Researcher: The target is an HPr domain-containing protein from Lachnospiraceae.

Target sequence: MIVRTVEIRNHIGLHAHPSYLLSMEAGKFKSDISIRYQEKTADAKKSISILALGVNAGEQIELCVSGEDEEEAAEGVLDVLKHMGNA

Starting nanobody, numbered sequentially: QVQLVETGGGLVQAGGSLRLSCAASGNTSNVIFIGWFRQAPGKQRELVAAIDNDGDTAYADSVKGRFTISRDNTKGSVYLQMNSLKPEDTAVYYCAAHLGFPGGLLASYWGRGTQVTVSS

Predicted starting complex, target first:
Amino acid sequence: MIVRTVEIRNHIGLHAHPSYLLSMEAGKFKSDISIRYQEKTADAKKSISILALGVNAGEQIELCVSGEDEEEAAEGVLDVLKHMGNA
Amino acid sequence: QVQLVETGGGLVQAGGSLRLSCAASGNTSNVIFIGWFRQAPGKQRELVAAIDNDGDTAYADSVKGRFTISRDNTKGSVYLQMNSLKPEDTAVYYCAAHLGFPGGLLASYWGRGTQVTVSS
């Protein structure tokens, strides 16, 4: 299992579009992928689950990845998280 | 394009209930989820509840256990049952449809909103 703390740097937080982007990337992998925020947990493969977390810009989340492809999954999802600040 | 019409808002006493309806029409083939959002004066618009094509639902913590989102696939309507209403639920409630496209593109369409006022 891979666990990473990530700061949400994009201007609007994890609103509809960033949540959709994350869910699309997470959906490429077999691993279980979850986002933890303020004692809430979202399935990163479901955009509405991510959206419901209510994460604002500048806040931190925990990315949790577990499965046979967990290294590739974590790299891919972290890349999306890093680059959503460019939007 | 997608058109959304909200109905069911109004004035209600604290502890009461309301049922909001959202009629969606137009080209809905790419809708990935439909949600209810609300905006109180001086506050940011926030998610209330959402339902996706698989029938999965999600709720803001502030409404869990009190509000229920549902969909009538025959009519293409989405509903928000609001129970145990509190004055802090006072807001304009918007229905929104979010359409997904390849390459991570998202298009969002919004209704005009319906006022919900909860008096103490």

All structures here are computer models, and the binding outcomes are predicted from them rather than measured.

What does D52N/G100S/F101W/G104T do? The binder's Asp52 forms a salt bridge with target Lys46 and packs against Ile48. Gly100 grazes target Tyr20, while the backbones of Phe101 and Gly104 hydrogen-bond to Tyr20 and His17, respectively.

Modeller: It is predicted to bind far more weakly than the starting design. Ser100 packs against Tyr20, but both backbone hydrogen bonds disappear, and neither Asn52 nor the binder's Asp54 pairs with Lys46. Losing these polar links probably outweighs the added packing.

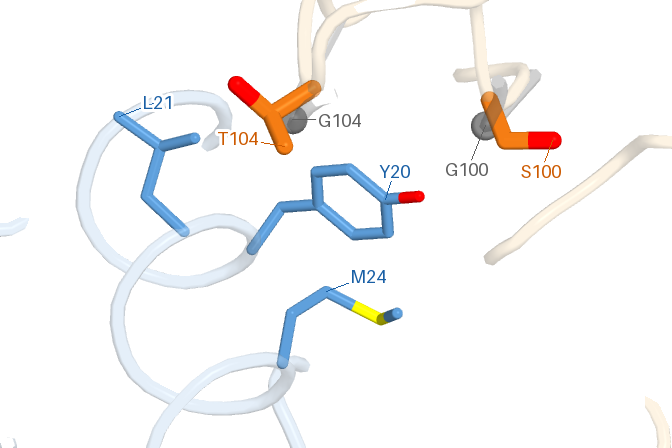
G104T and G100S near target Tyr20, Leu21 and Met24, with old side chains gray, new ones orange and target residues blue. These views use one predicted model apiece and draw its polar contacts as dashes; the discussion ignores those that don't recur across predictions.

Researcher: What about A50G/T57S/A58T/L106I? In CDR2, Ala50 and Ala58 rest on target Ile48, which Thr57 only brushes. Leu106 in CDR3 covers target Ala16, His17 and Tyr20.

Modeller: The calculation strongly disfavors it and finds no reliable binding arrangement. Conservative as they look, these substitutions may disturb two packing sites at once.

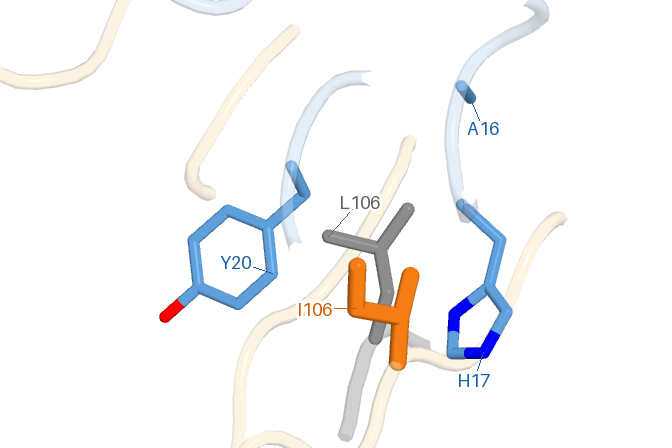
L106I beside target Ala16, His17 and Tyr20.

Researcher: And D56E/L106G? Asp56 lies against target Lys46 in a salt bridge, and Leu106 covers that same three-residue patch.

Modeller: Predicted affinity is lower. Glu56 still touches Lys46, but both its salt bridge and Asp52's are gone, and Gly106 only skims target His17. The binder's His98 gains a hydrogen bond to His17, apparently too little to replace the lost charge pairing and hydrophobic cover.

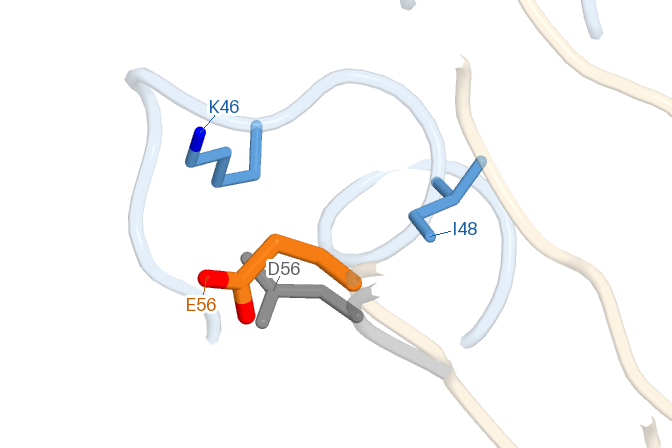
D56E with target Lys46 and Ile48.

Researcher: How does D54E/L105R fare? Asp54 also pairs with target Lys46, while Leu105 lightly touches target His17 and Tyr20.

Modeller: It underperforms in silico. Glu54 keeps the salt bridge and Arg105 stays peripheral, so the contacts offer no clear explanation.

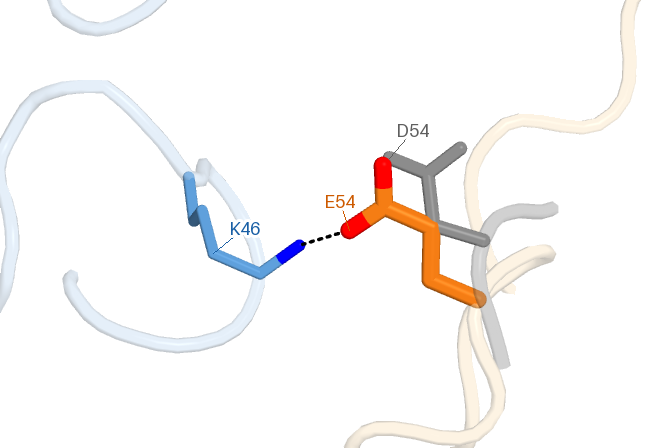
D54E beside target Lys46.

Researcher: What happens with I32V/I34N/L106F/S108E? Ile32 in CDR1 leans on target Tyr20, and Leu106 on Ala16, His17 and Tyr20. Ile34 and Ser108 have no lasting target contact.

Modeller: This design is predicted to bind more tightly and becomes the running best. Val32 and Phe106 retain their predecessors' partners, Asn34 stays off the target, and Glu108 grazes target His15, Ala16 and His17. The binder's Phe33 adds packing on target Ala16 and Ser47. A phenyl ring at 106 plausibly suits the neighboring histidine and tyrosine rings, though no substitution can be credited alone.

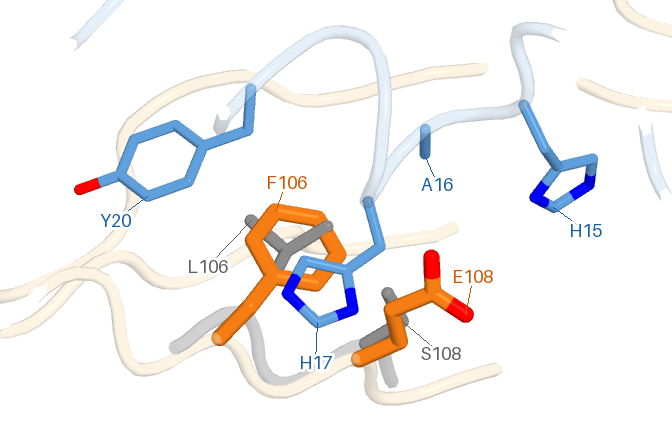
L106F and S108E with target His15, Ala16, His17 and Tyr20.

Researcher: From there, what does G104N/L105F/F106Y/E108W do? Phe106 sits on target Ala16, His17 and Tyr20, while the other three make only glancing contacts along that face.

Modeller: Predicted affinity falls sharply. Asn104 reaches target Leu21 and Trp108 reaches Ala16, but Tyr106 packs only on His17, and Phe105 has no stable contact. Phe33 also loses its two new partners. The added bulk may push CDR3 out of position.

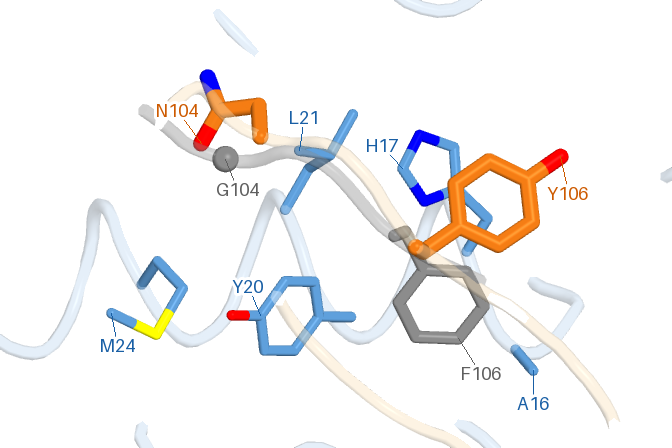
F106Y and G104N near target Ala16, His17, Tyr20, Leu21 and Met24.

Researcher: What of I51Y/D56W? Ile51 just brushes target Ile48, and Asp56 pairs with target Lys46.

Modeller: The pair is predicted to be harmful. Tyr51 remains marginal, and Trp56 lies against Lys46 but has no charge to offer it. Asp52 loses its bridge too, as it does alongside D56E, suggesting that Asp56 helps position the lysine.

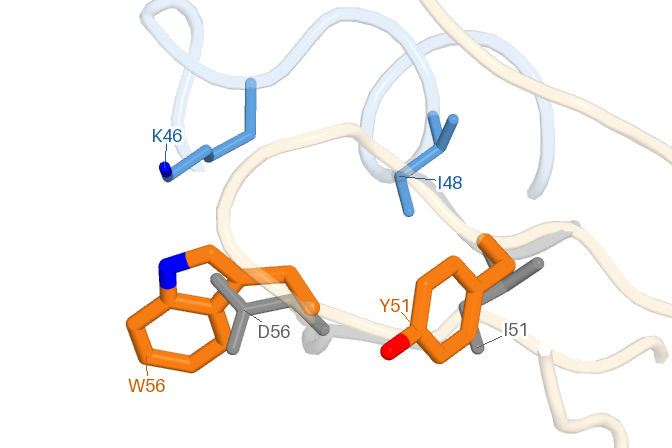
D56W and I51Y with target Lys46 and Ile48.

Researcher: And V32L/F33L? Val32 touches target Tyr20, while Phe33 spans target Ala16, Ser47, Ile48 and Leu51.

Modeller: It underperforms badly in silico. Leu32 keeps Tyr20, but Leu33 holds only Ile48, and the binder's Leu47 loses target Ala52. Leucine probably lacks the breadth that lets a phenyl ring join two target helices.

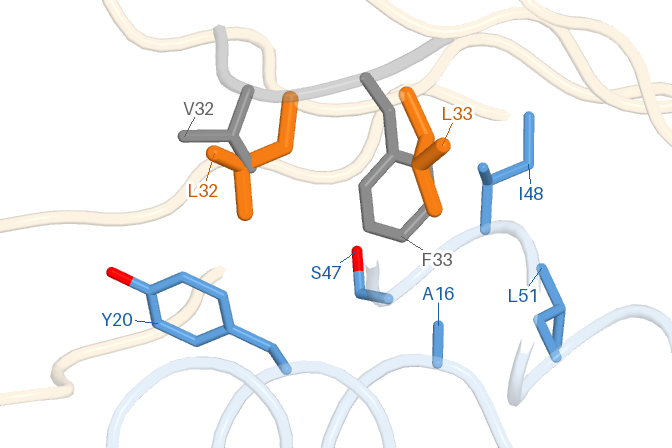
F33L and V32L against target Ala16, Tyr20, Ser47, Ile48 and Leu51.

Researcher: How about A58E/H98F? Ala58 rests on target Ile48, and His98 now rests on target Ala16.

Modeller: The calculation favors it, and both substitutions enter the running best. Glu58 extends across target Ile48, Ser49 and Ala52 without forming a salt bridge. Phe98 keeps Ala16, while Phe33 gives up target Leu51. The gain could come from glutamate's longer reach, a less polar ring against alanine, or both.

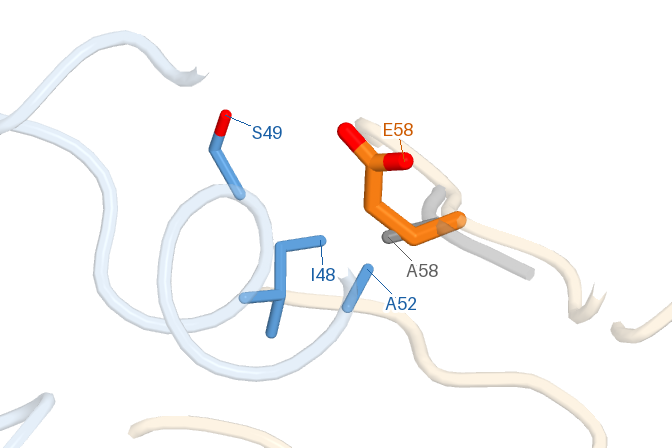
A58E alongside target Ile48, Ser49 and Ala52.

Researcher: What if V32I/N34I restores two starting residues? Val32 contacts target Tyr20, and Asn34 has no regular partner on the target.

Modeller: That is predicted to bind more weakly than the running best. Ile32 still meets Tyr20 and Ile34 stays off the target, but Phe33 trades target Ser47 for Leu51. Its neighbors may therefore act indirectly, by setting where its ring lies.

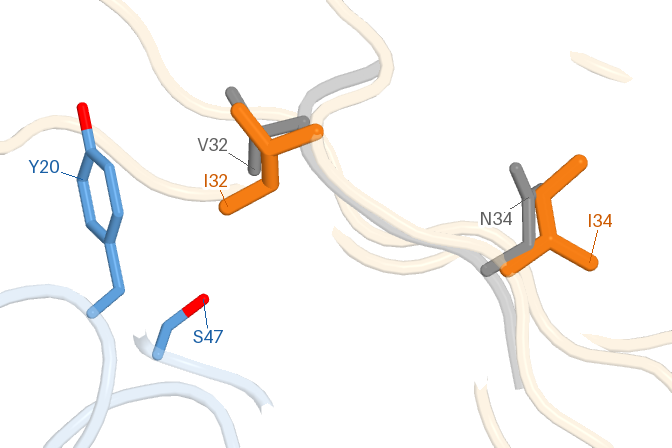
V32I and N34I with target Tyr20 and Ser47.

Researcher: What does F33W/A50E give? Phe33 packs against target Ala16, Ser47 and Ile48, and Ala50 also meets Ile48.

Modeller: Predicted affinity is much lower, with no dependable model of the complex. Tryptophan may crowd the site, and a charge pressed against nonpolar Ile48 would probably be costly.

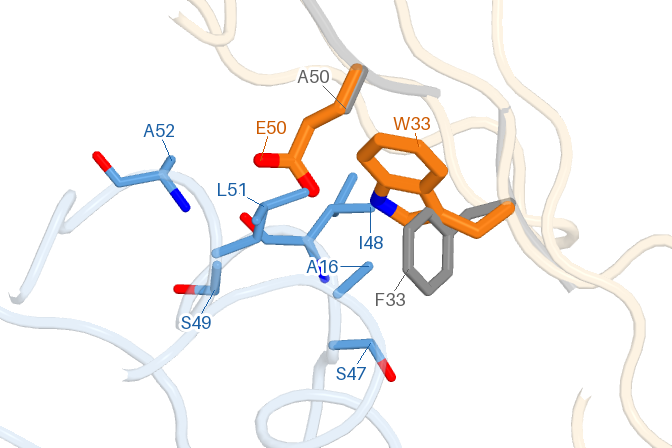
F33W and A50E laid onto the earlier design's pose, near target Ala16, Ser47, Ile48, Ser49, Leu51 and Ala52.

Researcher: And V32I/D54E/F98Y/L105R? Val32 and, faintly, Leu105 touch target Tyr20. Asp54 pairs with target Lys46, and Phe98 lies on target Ala16.

Modeller: It is disfavored by the calculation. All four replacements keep those contacts, leaving the cause unclear, although V32I and D54E/L105R also appear in earlier designs with lower predicted affinity.

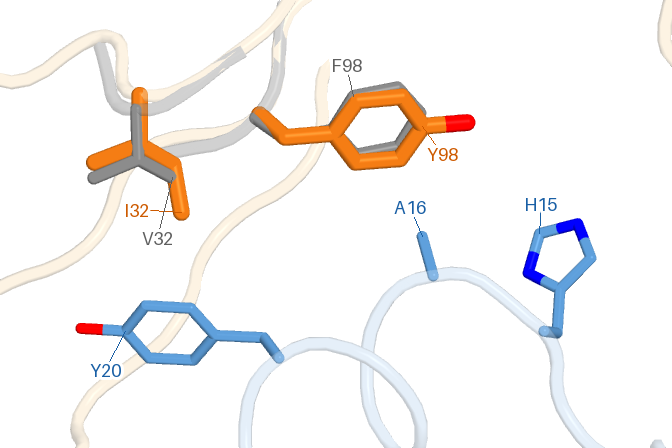
F98Y and V32I with target His15, Ala16 and Tyr20.

Researcher: How does F33Y/D52N/E58D/F98G fare? Phe33 and Phe98 share target Ala16. Phe33, Asp52 and Glu58 surround target Ile48, with Asp52 also bridging to Lys46.

Modeller: It is predicted to be very harmful, and its position on the target is uncertain. Removing a ring and a charge, shortening residue 58 and adding a hydroxyl at 33 may undermine several anchors together.

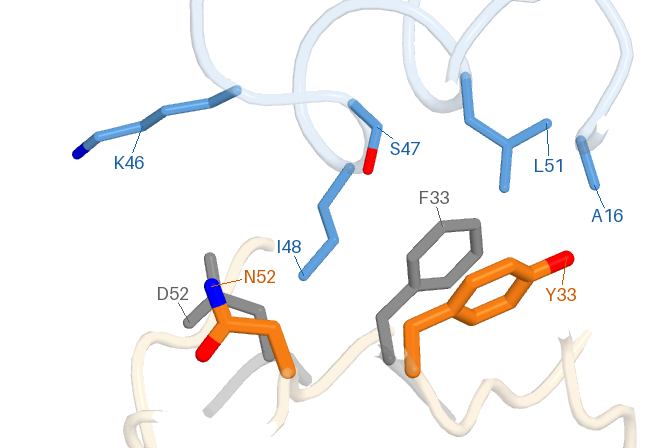
F33Y and D52N near target Ala16, Lys46, Ser47, Ile48 and Leu51.

Researcher: What about A50V/D52L/L105I/F106Y? Ala50 and Asp52 flank target Ile48, and Asp52 pairs with Lys46. Leu105 skims target Tyr20, while Phe106 covers Ala16, His17 and Tyr20.

Modeller: This falls far below the running best in silico and yields no trustworthy pose. Leucine cannot form a salt bridge, and valine or tyrosine may overfill a snug site, but their effects cannot be separated.

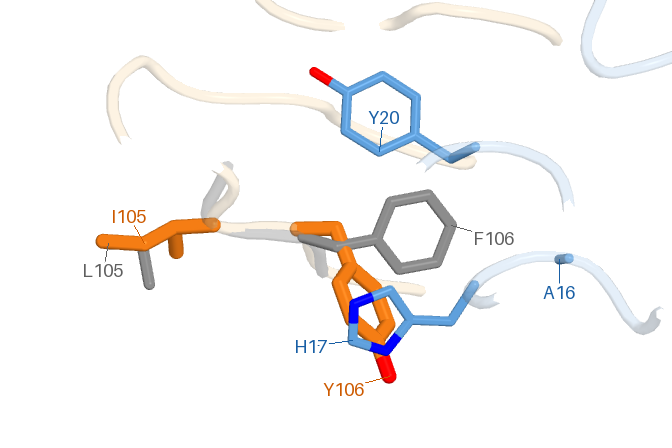
F106Y and L105I laid onto the earlier design's pose, with target Ala16, His17 and Tyr20.

Researcher: And D52S/D56E/E58Y/F98I? Both aspartates pair with target Lys46, Glu58 lies along target Ile48, Ser49 and Ala52, and Phe98 meets target Ala16.

Modeller: Binding is predicted to be far weaker, and no convincing complex emerges. Disrupting the acidic cluster is one likely cause, since every design that replaces Asp52 or Asp56 underperforms, albeit always with other substitutions present.

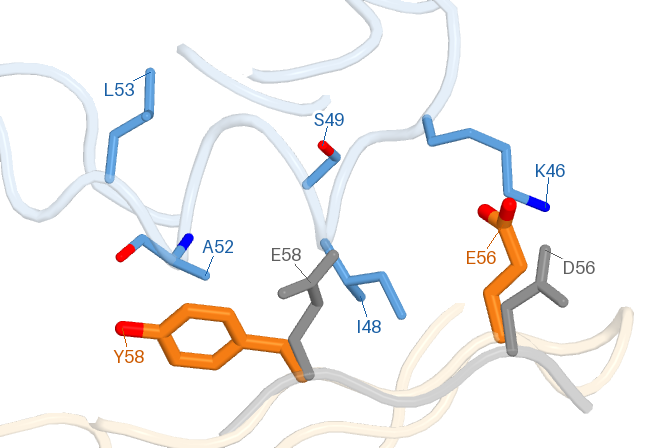
E58Y and D56E laid onto the earlier design's pose, near target Lys46, Ile48, Ser49, Ala52 and Leu53.

Researcher: What does F98M/F106H do? Both rings touch target Ala16, and Phe106 also contacts His17 and Tyr20.

Modeller: The calculation disfavors it heavily. Met98 reaches all three residues, and His106 hydrogen-bonds to His17 and packs on it and Tyr20, but leaves Ala16. The extra contacts do not explain the drop; this patch may simply prefer broad, nonpolar rings.

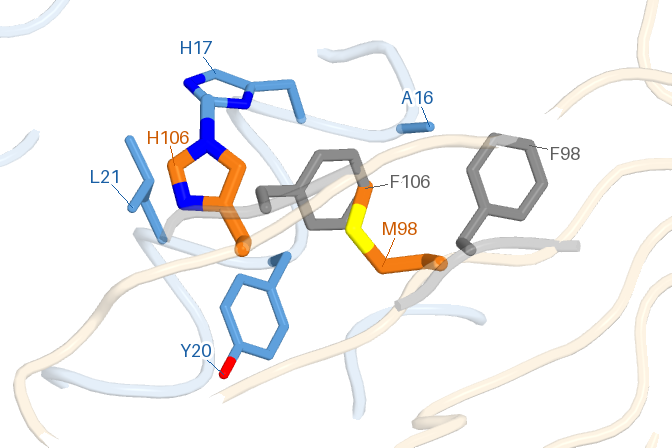
F98M and F106H with target Ala16, His17, Tyr20 and Leu21.

Researcher: Which design is best overall, and what does this target want?

Modeller: The best carries I32V/I34N/A58E/H98F/L106F/S108E. It has a confidently modelled interface and is predicted to bind far more tightly than the start.

Its sequence is: QVQLVETGGGLVQAGGSLRLSCAASGNTSNVVFNGWFRQAPGKQRELVAAIDNDGDTEYADSVKGRFTISRDNTKGSVYLQMNSLKPEDTAVYYCAAFLGFPGGLFAEYWGRGTQVTVSS

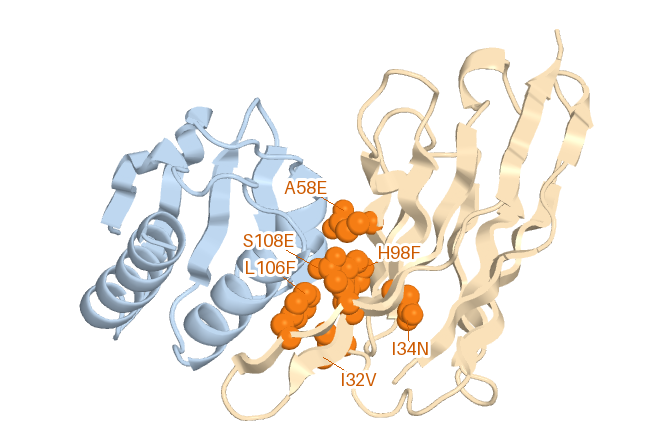
The whole final complex, with the target pale blue, the binder pale orange and side chains that differ from the start as orange spheres.

Modeller: The predictions favor nonpolar rings at binder positions 33, 98 and 106. These phenylalanines gather around target Ala16, with Phe33 extending to Ser47 and Ile48, and Phe106 to His17 and Tyr20. Val32 adds packing on Tyr20 and is favored together with Asn34.

Target Lys46 appears to want short acidic side chains, supplied by Asp52, Asp54 and Asp56. Beside it, Ile48 is best matched by a small Ala50 and a longer Glu58. In the binder's framework, Leu47 covers target Leu51 and Ala52, and Asp61 pairs with target Lys40, though neither is varied.

The calculations argue against neutralizing or lengthening the aspartates, resizing residue 50, or replacing the phenylalanines with smaller, bulkier or more polar residues. Because substitutions always come in groups, these preferences are firmer as a pattern than at any single position.